Biochemist: What is the target, and where does the binder sit?

Structural biologist: It is a bacterial DUF3313 domain-containing protein, or possibly one domain of it. A 71-residue minibinder lies across its helices, strands and loops. Both structures and binding outcomes here are computed, not measured.

Biochemist: The target reads: MSRSIYADGVANITMVDGVVRYDLVTMSPAKEEGKFNVSPVASVSTSVQGMLRTYDQLSKVINKMVEQGVLKKTEPSEPVVEDTAH

The starting binder reads: SSLFQFFADLLFYPKALRLIRRILRNGPGEEDEPGEEYDMKETAKKAIKFAEKHGFDDIKEEAEELYKELS

This is the structural model for those sequences.
């Protein structure tokens, strides 16, 4: 359980019966011209509360990236709803 | 929900665009990989829509350049 996983992105987010599920995916070139491949490398299941905490932490990283100029944005961010469940 | 979908898109499109640029520079892959096959032109088009919706200038500019090249 203490292993690291590399993934390029997240896909297939669903929520059923209080459980949030999503895939961690990798991307690679395809042999066919004009195409690329997206492959699952792991599936994650978490509670809705767990996902909300995860979203909060990721939002903080994204906001920091915008502040530092790593991610450029023309308009002020939408009203930021920080986790208020403190 | 749209909240979680935003997070997924923000991770997916910048990485996908970087890969598309790499493929355009280096050519297609040498092997068939398992997984779902995505169209580069359609993905760039969707990235433009995502970036416009959320105001991400750098993502939009890159996606537009790639879309033109793929057209």
């Amino acid at each position: 359980m203490s292993r690291s996983i590399y993934a390029d992105g997240v896909a297939n987010i669903t929520m059923v019966d209080g459980v949030v599920r999503y895939d961690l995916v990798t991307m690679s070139p395809a042999k066919e011209e004009g195409k690329f491949n997206v492959s699952p490398v792991a599936s994650v299941s978490t509670s809705v509360q767990g996902m909300l905490r995860t979203y909060d932490q990721l939002s903080k990283v994204i906001n920091k990236m915008v502040e530092q100029g790593v991610l450029k944005k023309t308009e002020p961010s939408e009203p930021v709803v920080e986790d208020t469940a403190h | 929900s749209s909240l979680f979908q935003f997070f997924a898109d923000l991770l997916f499109y910048p990485k996908a665009l970087r890969l598309i640029r790499r493929i355009l520079r280096n050519g297609p892959g040498e092997e068939d990989e398992p997984g779902e096959e995505y169209d580069m032109k359609e993905t760039a088009k969707k990235a433009i829509k995502f970036a416009e919706k959320h105001g991400f200038d750098d993502i939009k500019e890159e996606a537009e350049e790639l879309y033109k090249e793929l057209s």

In the first round, is Pro14→Tyr + Asp57→Pro predicted to be an upgrade or a downgrade?

Structural biologist: An upgrade, and it becomes the working design. In helix 1, Tyr14 grazes target Val70, where proline had no steady contact. In helix 3, Pro57 trades hydrogen bonds for packing against target Lys72, Lys73 and Thr74. Proline generally suits a helix's start better than its middle, so either mutation could help.

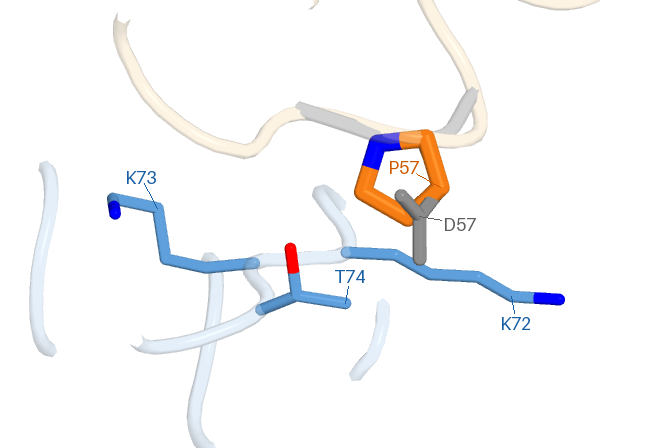
Asp57→Pro beside Lys72, Lys73 and Thr74, with the old side chain gray, the new orange and target residues blue. The close-ups each come from a single predicted structure, whose polar contacts are dashed; a bond that most other predictions lack is treated as absent in the text.

Biochemist: Is Asp58→Ser, in helix 3, a predicted upgrade?

Structural biologist: No, a downgrade. Both residues pack against target Lys72 and hydrogen-bond to its backbone. Perhaps the negative charge matters beside that lysine. Asp58 stays.

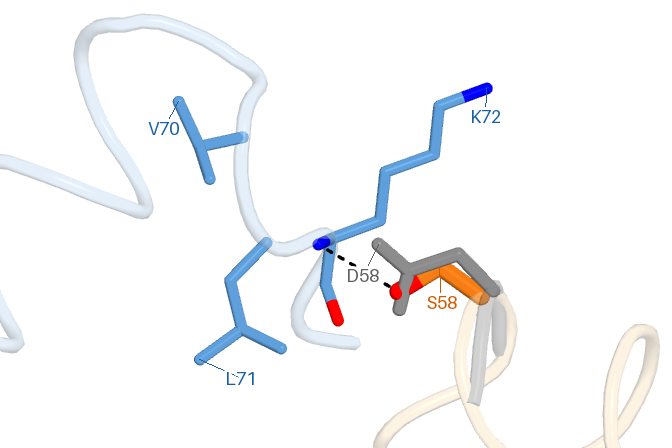
Asp58→Ser near target Val70, Leu71 and Lys72.

Biochemist: What would you anticipate from Ala8→Gly + Gly29→Ser?

Structural biologist: A decline in predicted binding. Loop residue Ser29 keeps the backbone bond to target Ala30 and adds packing, but Gly8 nearly loses target Val10 and may loosen helix 1. Neither is isolated, and both are dropped.

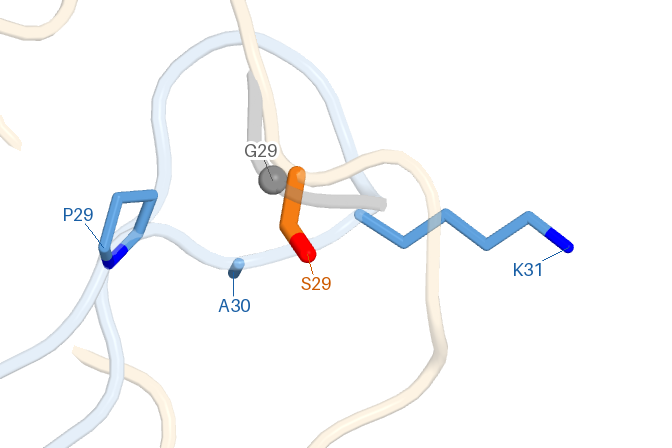
Gly29→Ser near target Pro29, Ala30 and Lys31.

Biochemist: How would you characterise Met40→Glu, in helix 2?

Structural biologist: Neutral in the predictions, so Met40 stays. Glutamate stops packing against target Phe36 but keeps the backbone bond to Gly34, which may matter more.

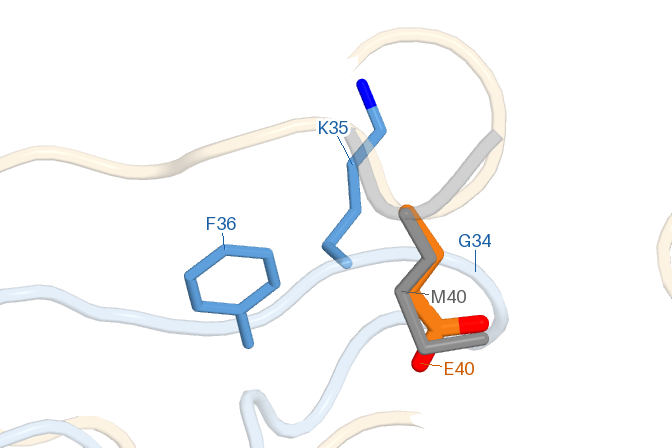
Met40→Glu beside target Gly34, Lys35 and Phe36.

Biochemist: Is Glu37→Leu, in the binder's strand, an upgrade or a downgrade?

Structural biologist: Neither; a predicted sideways move, not kept. Leucine removes a like-charge pairing with target Glu32 but only brushes Lys35, which glutamate packs against. The effects may cancel.

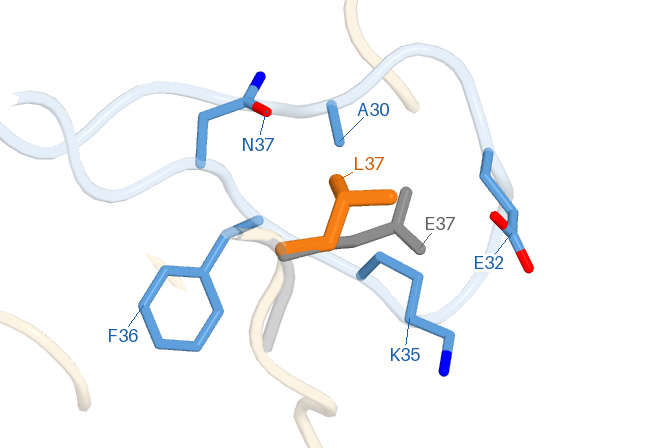
Glu37→Leu near target Glu32 and Lys35.

Biochemist: Is Glu37→Arg + Asp39→Glu an upgrade?

Structural biologist: No, a large predicted downgrade, and it is discarded. In the working design both strand residues meet target Lys35, Asp39 through a salt bridge. The variant has no reliable placement, so its contacts cannot explain the loss.

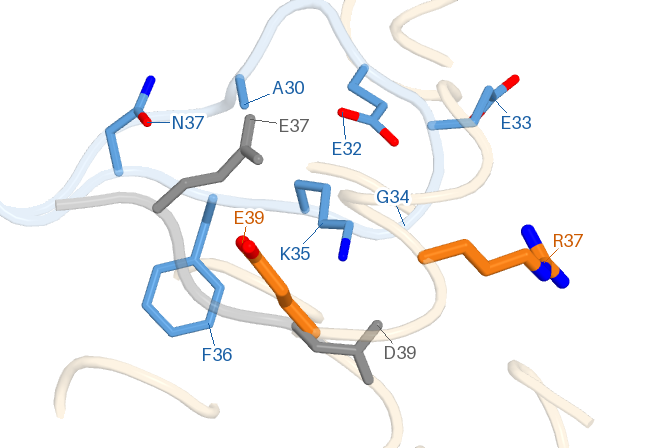
Glu37→Arg + Asp39→Glu laid onto the earlier design's pose, near target Glu32 and Lys35.

Biochemist: What do you expect from the loop mutations Glu30→Ser + Glu33→Asp?

Structural biologist: Essentially no change in computed binding, so neither is kept. Position 30 skims target Lys31 either way. Asp33 turns glancing contacts into a hydrogen bond to target Ser28 and packing on Asn37, while binder Asp32 loses Lys31.

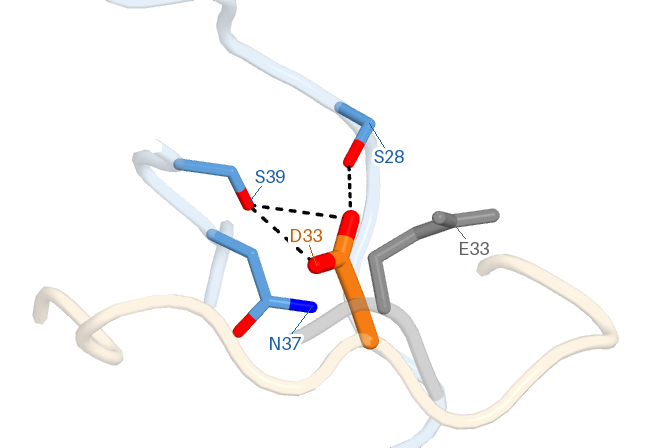
Glu33→Asp near target Ser28, Asn37 and Ser39.

Biochemist: And the effect of Pro34→Asp, in the same loop?

Structural biologist: Predicted binding is unaltered, and Pro34 stays. Both residues hydrogen-bond to target Ser39 through their backbone, so the side chain probably matters little.

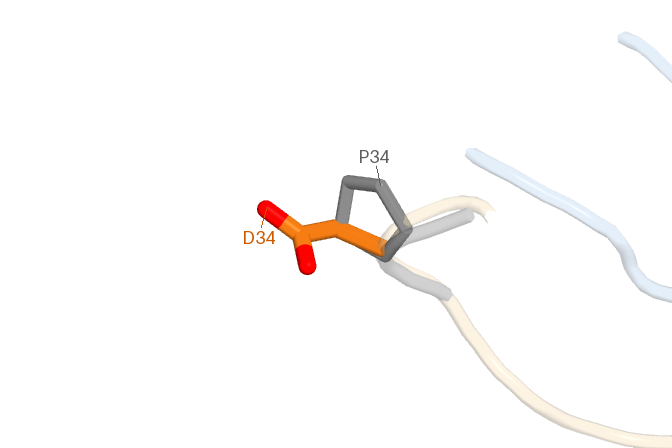
Pro34→Asp, with no target residue close enough to draw.

Biochemist: Does Ala8→Leu, in helix 1, come out as an upgrade or a downgrade?

Structural biologist: A large predicted downgrade, so Ala8 stays. Leucine keeps target Val10 and adds Ile13, yet binder Phe12 loses target Phe36. I infer that the extra bulk disturbs how the helix sits.

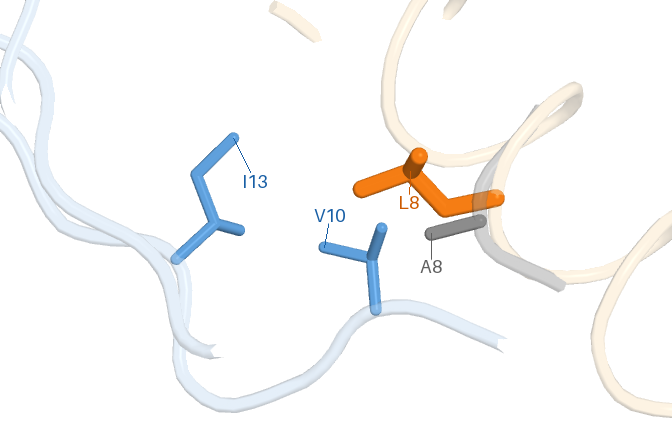
Ala8→Leu against target Val10 and Ile13.

Biochemist: Is Glu37→Arg + Phe56→Tyr an upgrade?

Structural biologist: No, more of a sidegrade in the predictions, and not retained. Arg37 replaces repulsion with a salt bridge to target Glu32 and hydrogen-bonds to Asn37. Loop residue Tyr56 packs against target Leu71 and Lys73, as phenylalanine does. Arginine being tolerated here casts suspicion on Asp39→Glu, or that combination, in the earlier round.

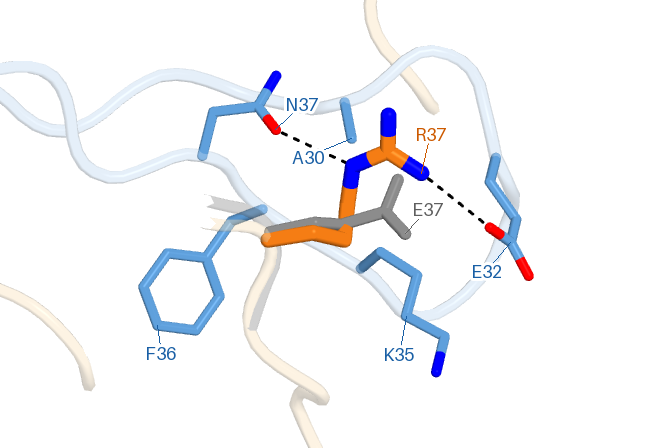
Glu37→Arg near target Glu32, Lys35 and Asn37.

Biochemist: What would you anticipate from Phe7→Glu + Gly35→Lys?

Structural biologist: A steep predicted decline; both are dropped. In helix 1, Glu7 gains target Tyr55 and a hydrogen bond to Ser59, but puts charge against Leu58 and Ile62, where phenylalanine packs. Loop residue Lys35 shifts from grazing target Val38 and Ser39 to packing on Asn37. Burying charge is a plausible cost, though losing glycine's flexibility could also hurt.

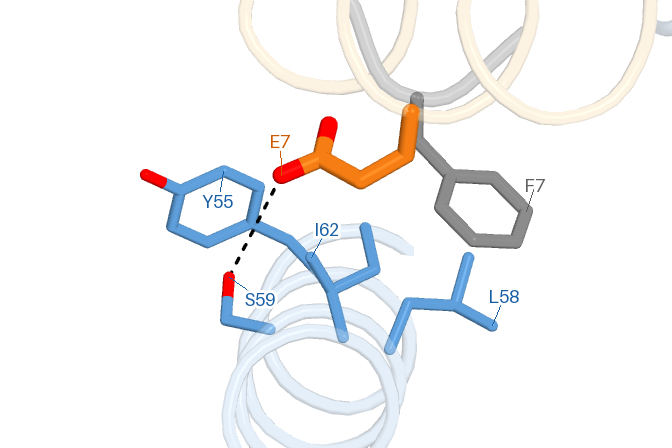
Phe7→Glu among target Tyr55, Leu58, Ser59 and Ile62.

Biochemist: How would you characterise Leu19→Val + Glu37→Met?

Structural biologist: Neutral for computed binding, so neither is adopted. In helix 1, the shorter Val19 loses target Pro29 and only skims Met27, Ser28 and Phe36. Met37 adds packing on target Ala30 and Glu32, possibly compensating.

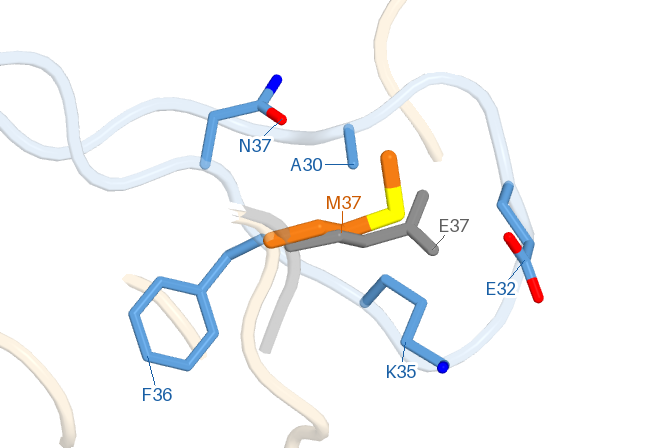
Glu37→Met near target Ala30, Glu32 and Lys35.

Biochemist: Is Phe7→Val + Lys15→Asn, both in helix 1, an upgrade or a downgrade?

Structural biologist: A predicted upgrade, and both join the working design. Val7 keeps target Leu58 and Ile62 and adds Tyr55, while binder Phe4 gains target Thr54 and Tyr55. Asn15 exchanges a salt bridge to target Asp8 and a hydrogen bond to Tyr6 for a bond to Asp8's backbone. The smaller residues may seat the helix better, but their contributions cannot be separated.

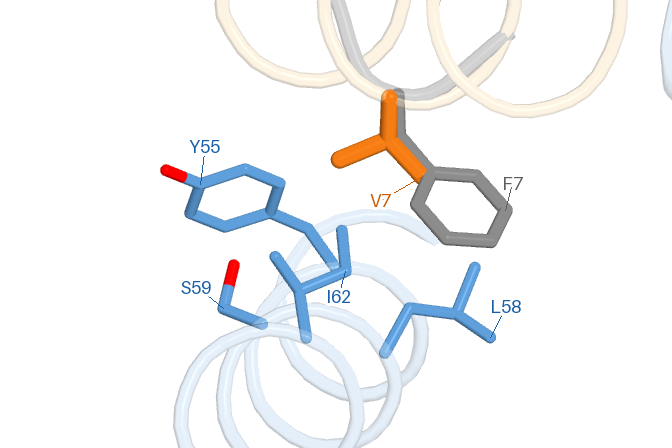
Phe7→Val beside target Tyr55, Leu58 and Ile62.

Biochemist: Is Gln5→Tyr + Gly55→Trp an upgrade?

Structural biologist: No, a large predicted downgrade, so both go. In helix 1, Tyr5 packs against target Ile13 and bonds to its backbone, where glutamine hardly reaches. Loop residue Trp55 loses one hydrogen bond to target Thr74 but packs along Thr74, Glu75 and Pro76. These mostly added contacts do not explain the drop.

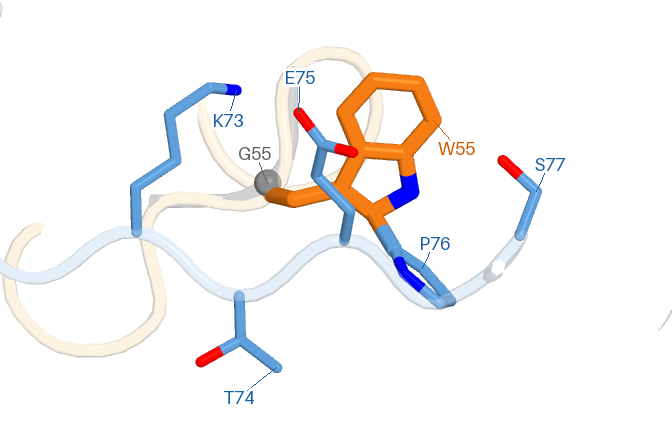
Gly55→Trp beside target Thr74, Glu75 and Pro76.

Biochemist: What do you expect from Leu3→Pro + Gly55→Glu?

Structural biologist: Essentially no predicted change, and neither is kept. Near the start of helix 1, Pro3 packs against target Tyr55 as leucine does. Glu55 loses one hydrogen bond to target Thr74 but retains the backbone pairing, so glycine seems dispensable.

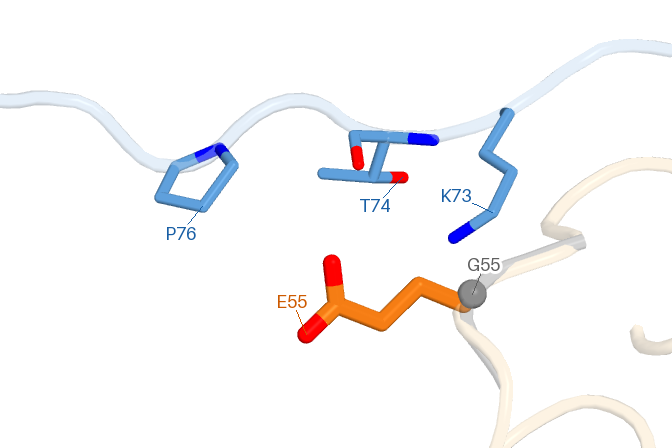
Gly55→Glu near target Lys73, Thr74 and Pro76.

Biochemist: What is the effect of Phe4→Met, in helix 1?

Structural biologist: Favourable: predicted binding improves, and it enters the working design. Methionine keeps target Tyr22, Met51, Thr54 and Tyr55, and swaps Ile13 for Leu58, although binder Val7 loses target Ile62. A flexible chain may fit this hydrophobic patch better than a rigid ring.

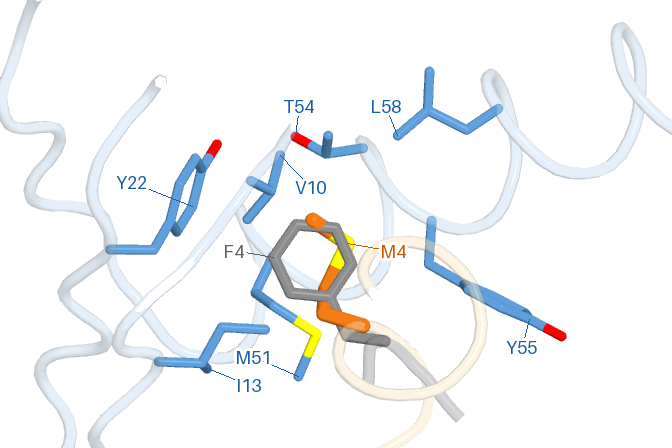
Phe4→Met among target Tyr22, Met51, Thr54, Tyr55 and Leu58.

Biochemist: Is Ile20→Leu + Gly55→Thr an upgrade or a downgrade?

Structural biologist: Neither; a predicted sideways move, not adopted. In helix 1, Leu20 meets target Phe36 as isoleucine does. Thr55 adds hydrogen bonds to target Lys73 and Thr74, perhaps offset by binder Leu11 and Ala16 losing contacts.

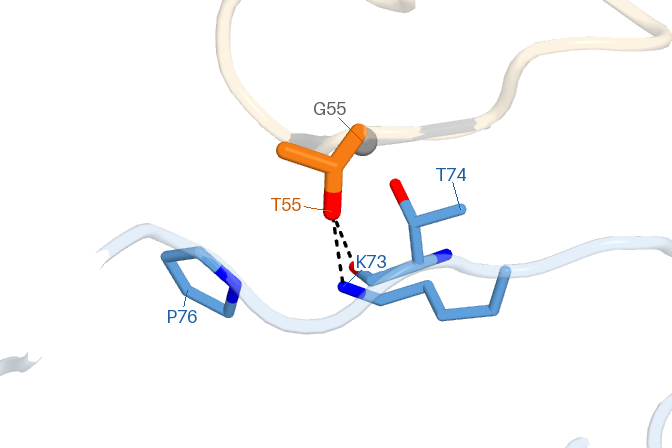
Gly55→Thr near target Lys73, Thr74 and Pro76.

Biochemist: Which design is best overall?

Structural biologist: The one carrying Phe4→Met + Phe7→Val + Pro14→Tyr + Lys15→Asn + Asp57→Pro. Its interface is confidently modelled, and its predicted binding is far better than the starting design's.

Its sequence is: SSLMQFVADLLFYYNALRLIRRILRNGPGEEDEPGEEYDMKETAKKAIKFAEKHGFPDIKEEAEELYKELS

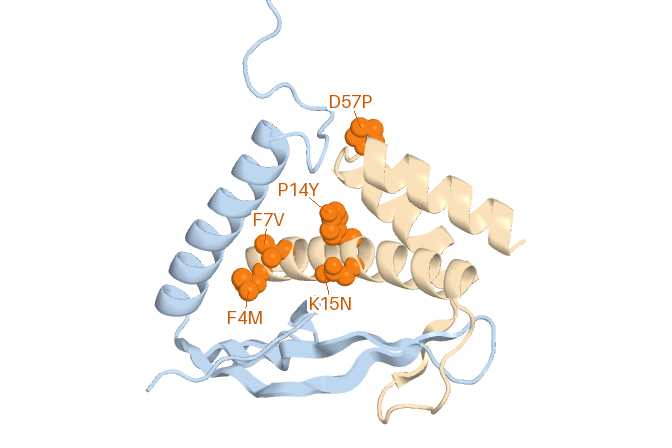
The final complex, target pale blue and binder pale orange, with side chains that differ from the start as orange spheres.

Biochemist: So what does this target want from a binder?

Structural biologist: The predictions favour a snug, largely hydrophobic helix 1: flexible Met4 and compact Val7 against target Tyr55 and Leu58, small Ala8 against Val10, and Phe12, Ala16, Leu19 and Ile20 around the target's Phe36. Binder Tyr14 reaches target Met65, and polar Asn15 meets Asp8's backbone. Of the retained mutations, only Met4 shows its benefit alone.

They also favour keeping the backbone pairing of binder residues 36, 38 and 40 with target Val38, Phe36 and Gly34, with acidic Asp39 facing Lys35. Binder Phe56, Pro57 and acidic Asp58 hold the target's Leu71 to Thr74 stretch. Binder positions 34, 37 and 40 tolerate the alternatives seen, apart from Arg37 alongside Glu39.

Avoid leucine at 8 and serine at 58. On weaker evidence from paired mutations, be wary of charge at 7, glycine at 8, glutamate at 39 and large aromatics at 5 or 55. Extra contacts alone do not mean better predicted binding.